# Fitting a nanobody to an HNH endonuclease

The surface this nanobody covers on a Streptomycetaceae HNH endonuclease combines a lysine-bearing loop, a short hydrophobic strand and a helix displaying two tryptophans and an arginine. Nothing here was measured: every structure and outcome comes from computational prediction.

The target, possibly one domain of a larger protein: MKRPGNVLTAVLAAHGGRCACHGACGKTHTGDDERCNATHSAKNKPLLAAPQTPHASEVQNAAAPLAELRPWCWACWRDALAAERARVSEQRSQELADMQIDLFDIGTDTAA

The starting nanobody: EVQLVESGGGLVQAGGSLRLSCVASGITLRDDDLAWYRQPPGNERDWVATIPLGLIQYADSVKGRFTVSRDNAKNTLYLQMNSLEPEDTATYYCWDSDNDIWGQGTLVTVSS

Folding the sequences together gives this model.
């Protein structure tokens, strides 16, 4: 099958013209199937063809294969991405804190 | 006063390149959801590139030829246009979705 001429068009055809967020953005959606109700508008604000599971890395999000892409409204994508980045940042901070505890336990580096 | 000002448009031969700039004043573009649109003569405005946080999406008609970048220190959004075709002739606009503000536009004319 020929690749469609527009990745967003292919994603909309496969998944509908409605945001696919089921709550990864942190909101409780009251629409059908507990899904966001935002719809595609090419003239105002198109939906985004973006990974179903956001990656913290922009490169990974940009490189996601067509099969992973879903339609997102900008608000849900922004919040879901921010949540994933916050999760990764918290994990990094905990790892650094664990390293600092190890340095503190040396005992000879403490100033008076 | 709040405004977006596009610049860099002009007359260019097919196959040529231009870089458009969108400079904000009175607001900060950092972390805003932005877009480039264009309006060909006699046609409706349509999206060229959408730049939500952490993701860039291009219309298929420009993918591989146009590149968006953001310089937060200069409060500026760029559109690098390569391999220009006569069909790229349009007035180009930047849009700050968060503030719902459009620039005045910059005309690009691509001659054969």
């Amino acid at each position: 099958m020929k690749r469609p001429g527009n990745v967003l068009t292919a994603v909309l055809a496969a998944h509908g013209g409605r945001c696919a967020c089921h709550g990864a953005c942190g909101k409780t959606h009251t629409g059908d199937d507990e899904r966001c109700n935002a719809t595609h508008s090419a003239k105002n604000k198109p939906l985004l063809a973006a990974p179903q599971t956001p990656h913290a890395s922009e490169v990974q999000n940009a490189a996601a294969p067509l099969a992973e892409l879903r339609p997102w409204c900008w608000a849900c994508w922004r919040d879901a991405l921010a949540a994933e980045r916050a999760r990764v940042s918290e994990q990094r901070s905990q790892e650094l804190a664990d390293m600092q505890i190890d340095l503190f336990d040396i005992g000879t580096d403490t100033a008076a | 006063e709040v405004q977006l000002v596009e610049s860099g448009g002009g007359l260019v031969q097919a196959g040529g390149s231009l870089r458009l700039s969108c400079v904000a004043s009175g607001i900060t573009l950092r972390d805003d959801d932005l877009a480039w649109y264009r309006q060909p003569p006699g046609n409706e405005r349509d999206w060229v590139a959408t730049i939500p946080l952490g993701l860039i999406q291009y219309a298929d008609s420009v993918k591989g030829r146009f590149t968006v970048s953001r310089d937060n220190a200069k409060n500026t959004l760029y559109l690098q246009m390569n391999s220009l075709e006569p069909e790229d002739t349009a007035t180009y606009y930047c849009w700050d979705s968060d503030n719902d503000i459009w620039g005045q536009g910059t005309l690009v004319t691509v001659s054969s």

Residues are numbered sequentially along each chain, not by an antibody scheme. Each candidate is made from, and compared with, the best design so far, called the reference.

## 1. What does Pro52→Ala do in CDR2?

Predicted affinity falls, and the starting design remains the reference. The binder's proline rests against target Leu48 and Trp74. With alanine, no reliable binding arrangement emerges, so the contacts cannot tell us why.

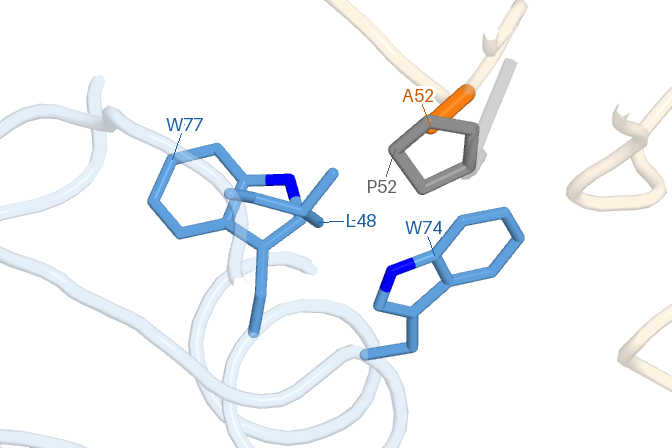
Pro52→Ala near target Leu48, Trp74 and Trp77, with the old side chain gray, the new one orange and target residues blue. Each close-up shows one of several predicted models, with close polar atoms joined by dashes; the text goes by what most predictions agree on, which may be fewer bonds.

## 2. How does Asp33→Met/Ser97→Tyr fare?

The modelled interaction gets stronger, making this the reference. In CDR1, methionine gives up aspartate's salt bridge to target Arg78 but lies against Trp74, Trp77 and Arg78. In CDR3, tyrosine keeps serine's contact with target Trp74 and trades a hydrogen bond to Lys45 for one to the Ala75 backbone. Larger, less polar side chains may suit this aromatic patch, though neither is tested alone.

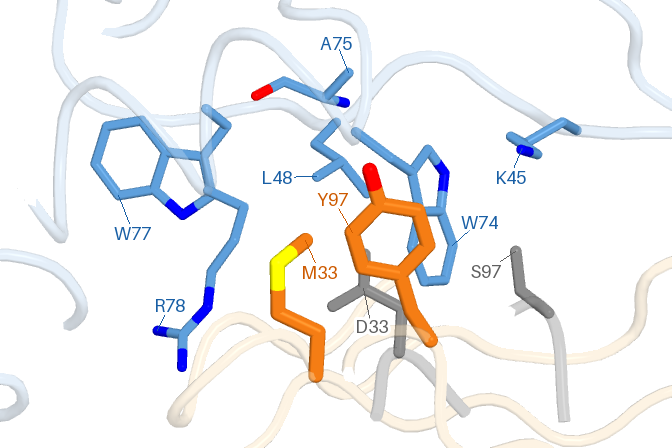
Asp33→Met/Ser97→Tyr with target Lys45, Trp74, Ala75, Trp77 and Arg78.

## 3. What follows from Gly54→Val/Asp98→Ile?

Predicted affinity drops sharply. In CDR2, valine touches target Glu58, Asn61 and Ala62, but glycine's backbone hydrogen bond to Glu58 disappears. In CDR3, isoleucine still meets target Arg78 without aspartate's salt bridge. The added nonpolar contact apparently cannot replace those polar links.

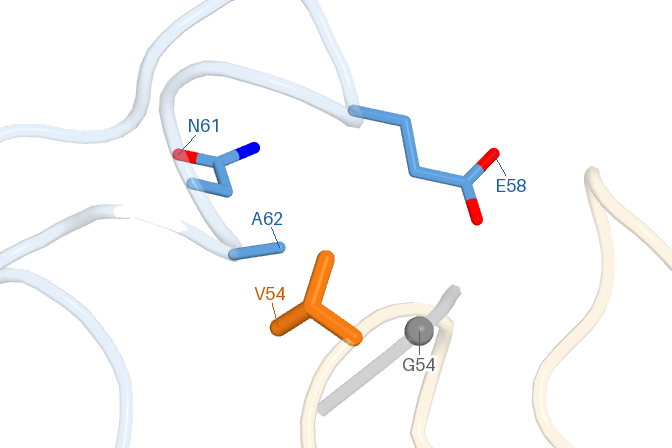
Gly54→Val beside target Glu58, Asn61 and Ala62.

## 4. What about Ala35→Leu/Gln57→Arg?

The pair is computed to be strongly unfavorable, and no dependable complex forms in the model. In the reference, binder Ala35 grazes target Trp74, while binder Gln57 lies on Leu48 and hydrogen-bonds to the backbone of Leu47 and Ala49. Either larger replacement might crowd the interface.

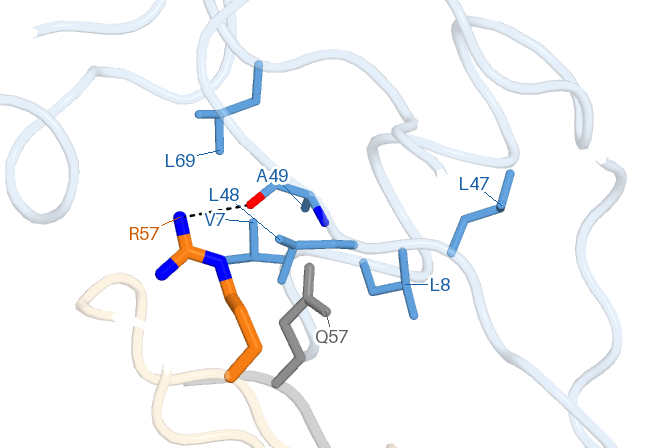
Gln57→Arg near target Leu8, Leu47, Leu48 and Ala49.

## 5. What happens with Thr50→Trp/Gly54→His?

The modelled interaction gets much weaker. Tryptophan adds target Pro46 to threonine's contact with Trp74, and histidine hydrogen-bonds to target Glu58 and Arg85 in place of glycine's backbone bond. However, binder Leu53 and Leu55 lose touch with target Leu81 and Asn61, respectively, suggesting that the bulk displaces CDR2.

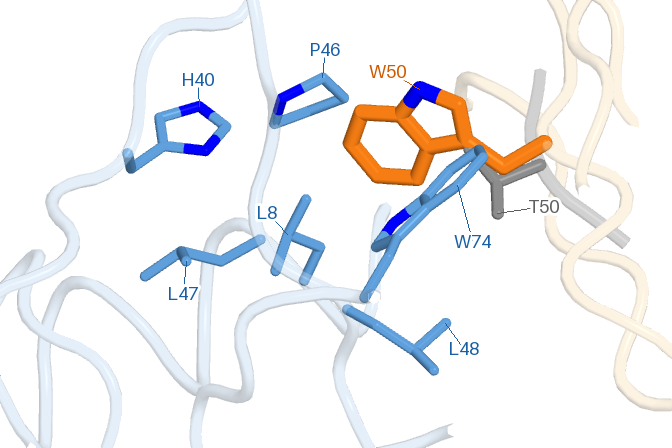
Thr50→Trp among target Pro46, Leu48 and Trp74.

## 6. Does Ala59→His matter?

It does: predicted affinity falls. Either side chain only brushes target Asn6. Farther away, some packing is gained, but binder Asp31 and Tyr97 lose their hydrogen bonds to target Arg78 and Ala75, so the cost may be indirect.

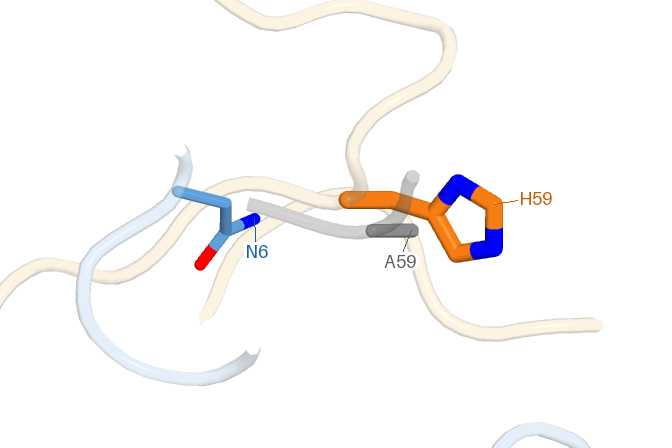
Ala59→His next to target Asn6.

## 7. Where does Arg30→Ser/Tyr97→Leu lead?

It leads to a much weaker modelled interaction. Binder position 30 has no consistent target contact before or after. Leucine at 97 still meets target Trp74 but lacks the hydroxyl to bond with the Ala75 backbone. That loss is a plausible cause, although position 30 cannot be excluded.

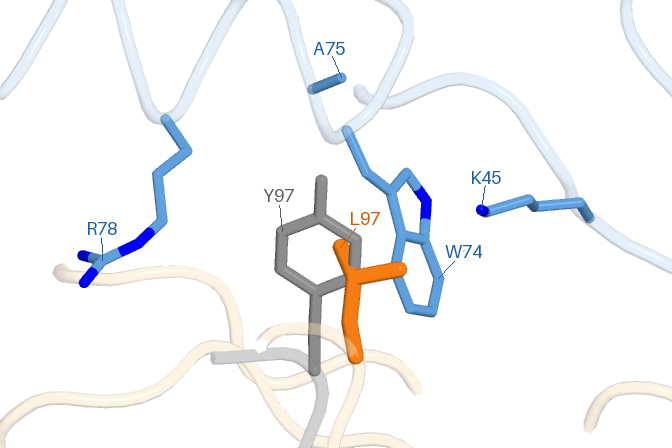
Tyr97→Leu with target Lys45, Trp74, Ala75 and Arg78.

## 8. How does the target respond to Thr50→Lys/Gly54→Arg?

Predicted affinity falls steeply, and the model cannot place the binder with confidence. Binder Thr50 normally touches target Trp74, and Gly54 bonds to Glu58 through its backbone. Long, charged replacements may be hard to accommodate in these small residues' places.

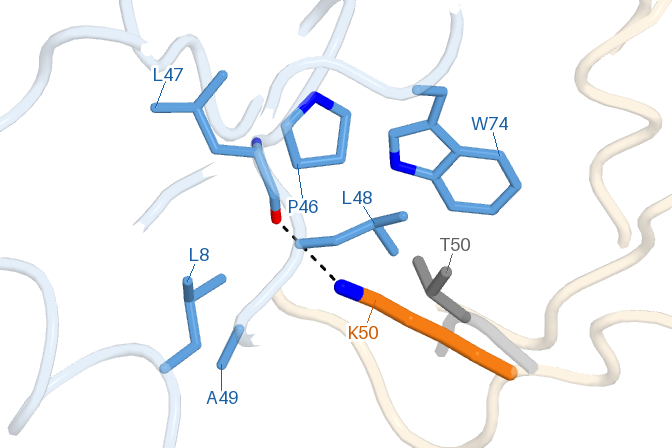
Thr50→Lys near target Pro46, Leu48 and Trp74.

## 9. What comes of Asp32→Asn/Gln57→His?

The pair is computed to be favorable and joins the reference. Binder position 32 hardly reaches target Arg78 in either form. Histidine at 57 loses glutamine's hydrogen bond to target Leu47, keeps the one to the Ala49 backbone, and rests on both Leu48 and Ala49. A flat, polar ring may suit this strand, though the asparagine could also contribute.

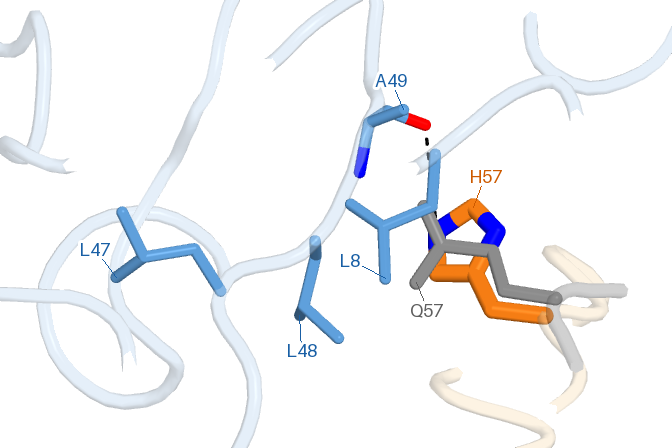
Gln57→His alongside target Leu8, Leu47, Leu48 and Ala49.

## 10. What is the effect of Met33→Ile/Ala35→Ile?

The modelled interaction weakens greatly. Isoleucine at 33 keeps methionine's contact with target Trp74 but loses Arg78, while isoleucine at 35 presses on the Trp74 that alanine only grazed. Binder Trp47 also leaves target Leu8. Two branched side chains may fit less readily than flexible methionine and small alanine.

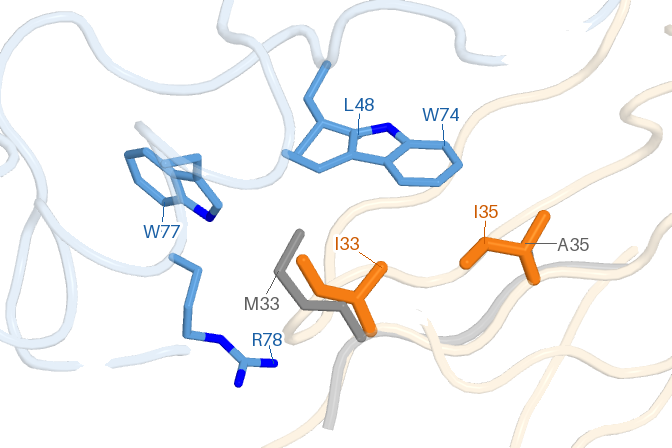
Met33→Ile/Ala35→Ile near target Leu48, Trp74, Trp77 and Arg78.

## 11. How does Thr50→Ile/Leu55→Phe compare?

Predicted affinity declines. Isoleucine reaches beyond target Trp74 to Pro46 and Leu48. Phenylalanine retains leucine's contacts with target Ala50, Asn61 and Trp77, adding Pro51 and Ala62. Yet binder Gly54 loses its bond to target Glu58, so the broader packing may strain the loop.

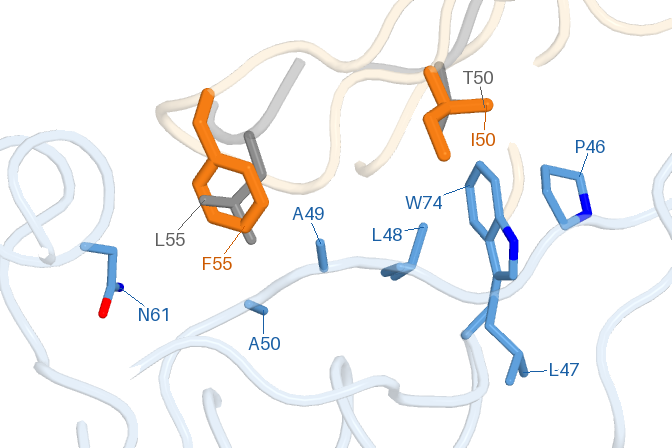
Thr50→Ile/Leu55→Phe with target Pro46, Leu48, Ala50, Asn61 and Trp74.

## 12. What does Leu53→Phe/Tyr97→Trp bring?

It brings a weaker modelled interaction. Phenylalanine adds target Arg78 to leucine's contact with Leu81, and tryptophan spreads from target Trp74 onto Ala75 and Arg78. No contact is lost, which leaves the decline unexplained.

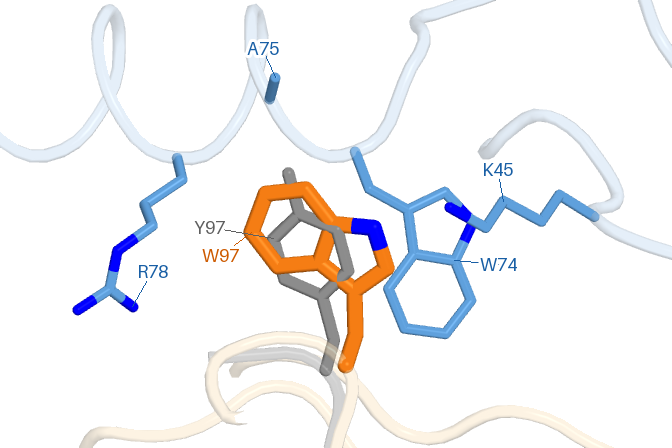
Tyr97→Trp beside target Trp74, Ala75 and Arg78.

## 13. And Thr50→Phe/Tyr97→Asn?

These substitutions are computed to be highly unfavorable. Both keep contact with target Trp74, with phenylalanine adding Pro46 and Leu48 and asparagine hydrogen-bonding to Lys45. In the framework, binder Tyr37 stops packing on target Asn44, and binder Trp47 loses Leu8 and a backbone bond to Lys43. Bulk at 50 may be prying that region away.

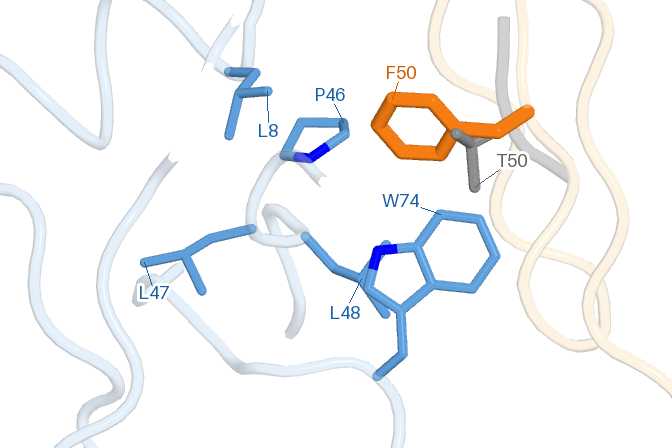
Thr50→Phe among target Leu8, Pro46, Leu48 and Trp74.

## 14. What changes with Met33→Ala/Leu53→Arg?

Predicted affinity plunges, and the binder finds no convincing position. In the reference, its Met33 covers target Trp74 and Arg78, and its Leu53 meets Leu81. Shortening one and putting a positive charge on the other, near target arginines, could each be costly.

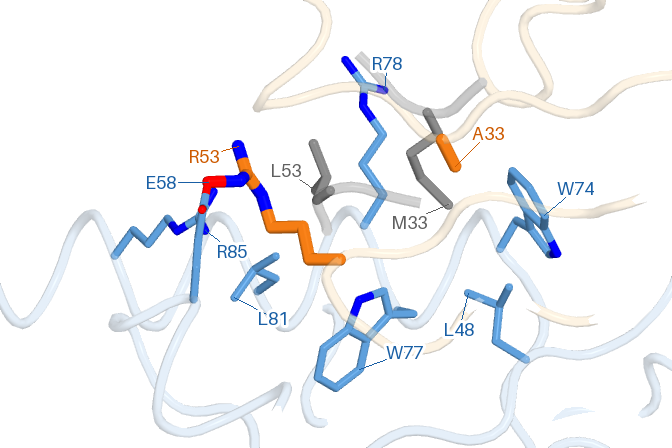
Met33→Ala/Leu53→Arg near target Trp74, Arg78, Leu81 and Arg85.

## 15. How does Gly54→Arg/Tyr97→His turn out?

The modelled interaction becomes far weaker. Arginine replaces glycine's backbone bond with a salt bridge to target Glu58, while histidine stays on target Trp74 and bonds to Lys45. Binder Asp31 loses its bond to target Arg78, and binder Leu55 leaves Asn61. Both losses also accompanied valine at 54, hinting that a side chain there shifts the fit.

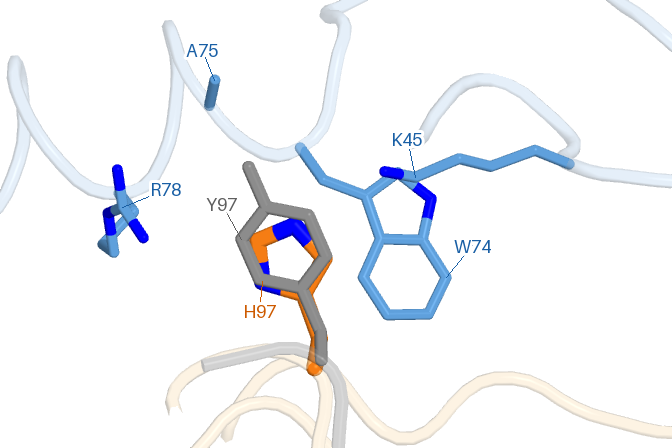
Tyr97→His with target Lys45, Trp74, Ala75 and Arg78.

## 16. What does Pro52→Ala do in the current reference?

Predicted affinity rises, and the substitution is kept. Proline here touches only target Leu48, whereas alanine meets Trp74 too. Binder Met33 moves from target Arg78 onto Pro46 and Leu48, and binder Trp47 gains a backbone bond to Ala42, although the bond from binder Asp31 to Arg78 goes. The same substitution was unfavorable in the starting design, so its value depends on the intervening changes, perhaps because Met33 can exploit the new fit.

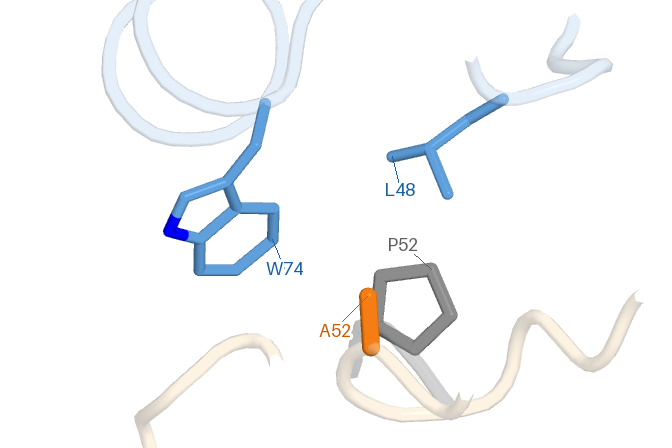
Pro52→Ala against target Leu48 and Trp74.

## 17. What results from Asp31→Glu/Leu53→Ile?

The pair is computed to be unfavorable, so the reference stands. Binder position 31 skims target Trp74 with either acid. Isoleucine keeps leucine's contacts with target Glu58 and Trp74 and adds Leu81, while binder Gly54 regains its bond to Glu58. These gains offer no explanation for the decline.

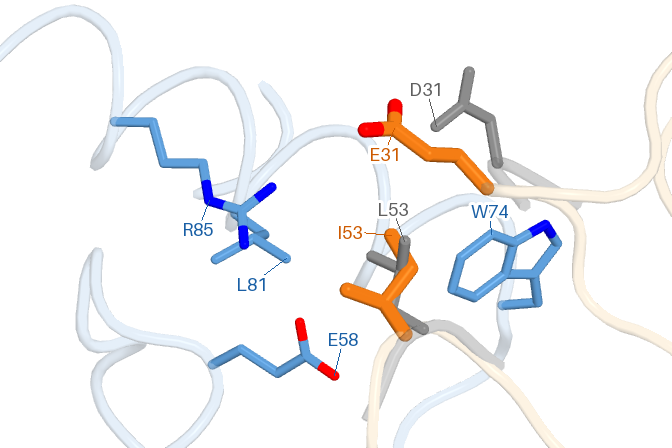
Asp31→Glu/Leu53→Ile near target Glu58, Trp74, Leu81 and Arg85.

## What this target wants

Candidate 16 is the best design, carrying Asp32→Asn/Asp33→Met/Pro52→Ala/Gln57→His/Ser97→Tyr. Its interface is confidently modelled, and its predicted affinity is far above the starting design's.

Its sequence: EVQLVESGGGLVQAGGSLRLSCVASGITLRDNMLAWYRQPPGNERDWVATIALGLIHYADSVKGRFTVSRDNAKNTLYLQMNSLEPEDTATYYCWDYDNDIWGQGTLVTVSS

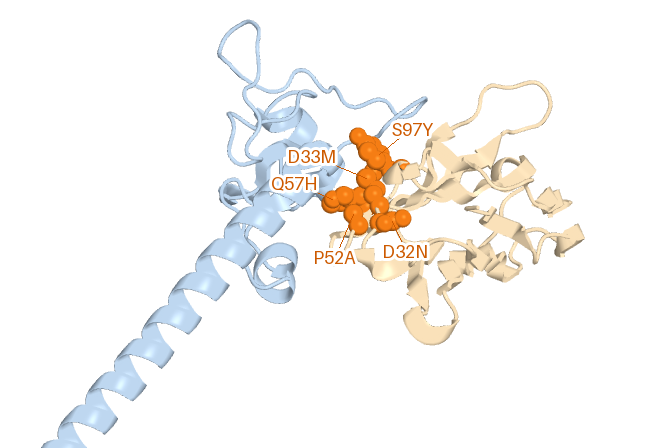
The final complex, with the target pale blue, the binder pale orange and side chains that differ from the start as orange spheres.

The predictions favor a close, largely hydrophobic fit around target Trp74 and Leu48. The binder supplies flexible methionine at 33, leucines at 53 and 55, tyrosine at 97 and, in this setting, alanine at 52. Its His57 combines packing with a hydrogen bond to the target's strand.

Around that center, binder Trp47 covers target Leu8, Ala42 and Pro46, and binder Trp95 lies against Lys45. Binder aspartates at 46 and 98 pair with target Lys43 and Arg78, respectively, while Asp60 hydrogen-bonds to Asn6 and Thr9.

The predictions also favor keeping binder Ala35, Thr50, Gly54 and Ala59 small, retaining Tyr97, and avoiding long, positively charged replacements in CDR2. Most of that evidence comes from paired substitutions, so individual blame is uncertain. Extra contacts alone are a poor guide, especially when they come at the expense of existing ones.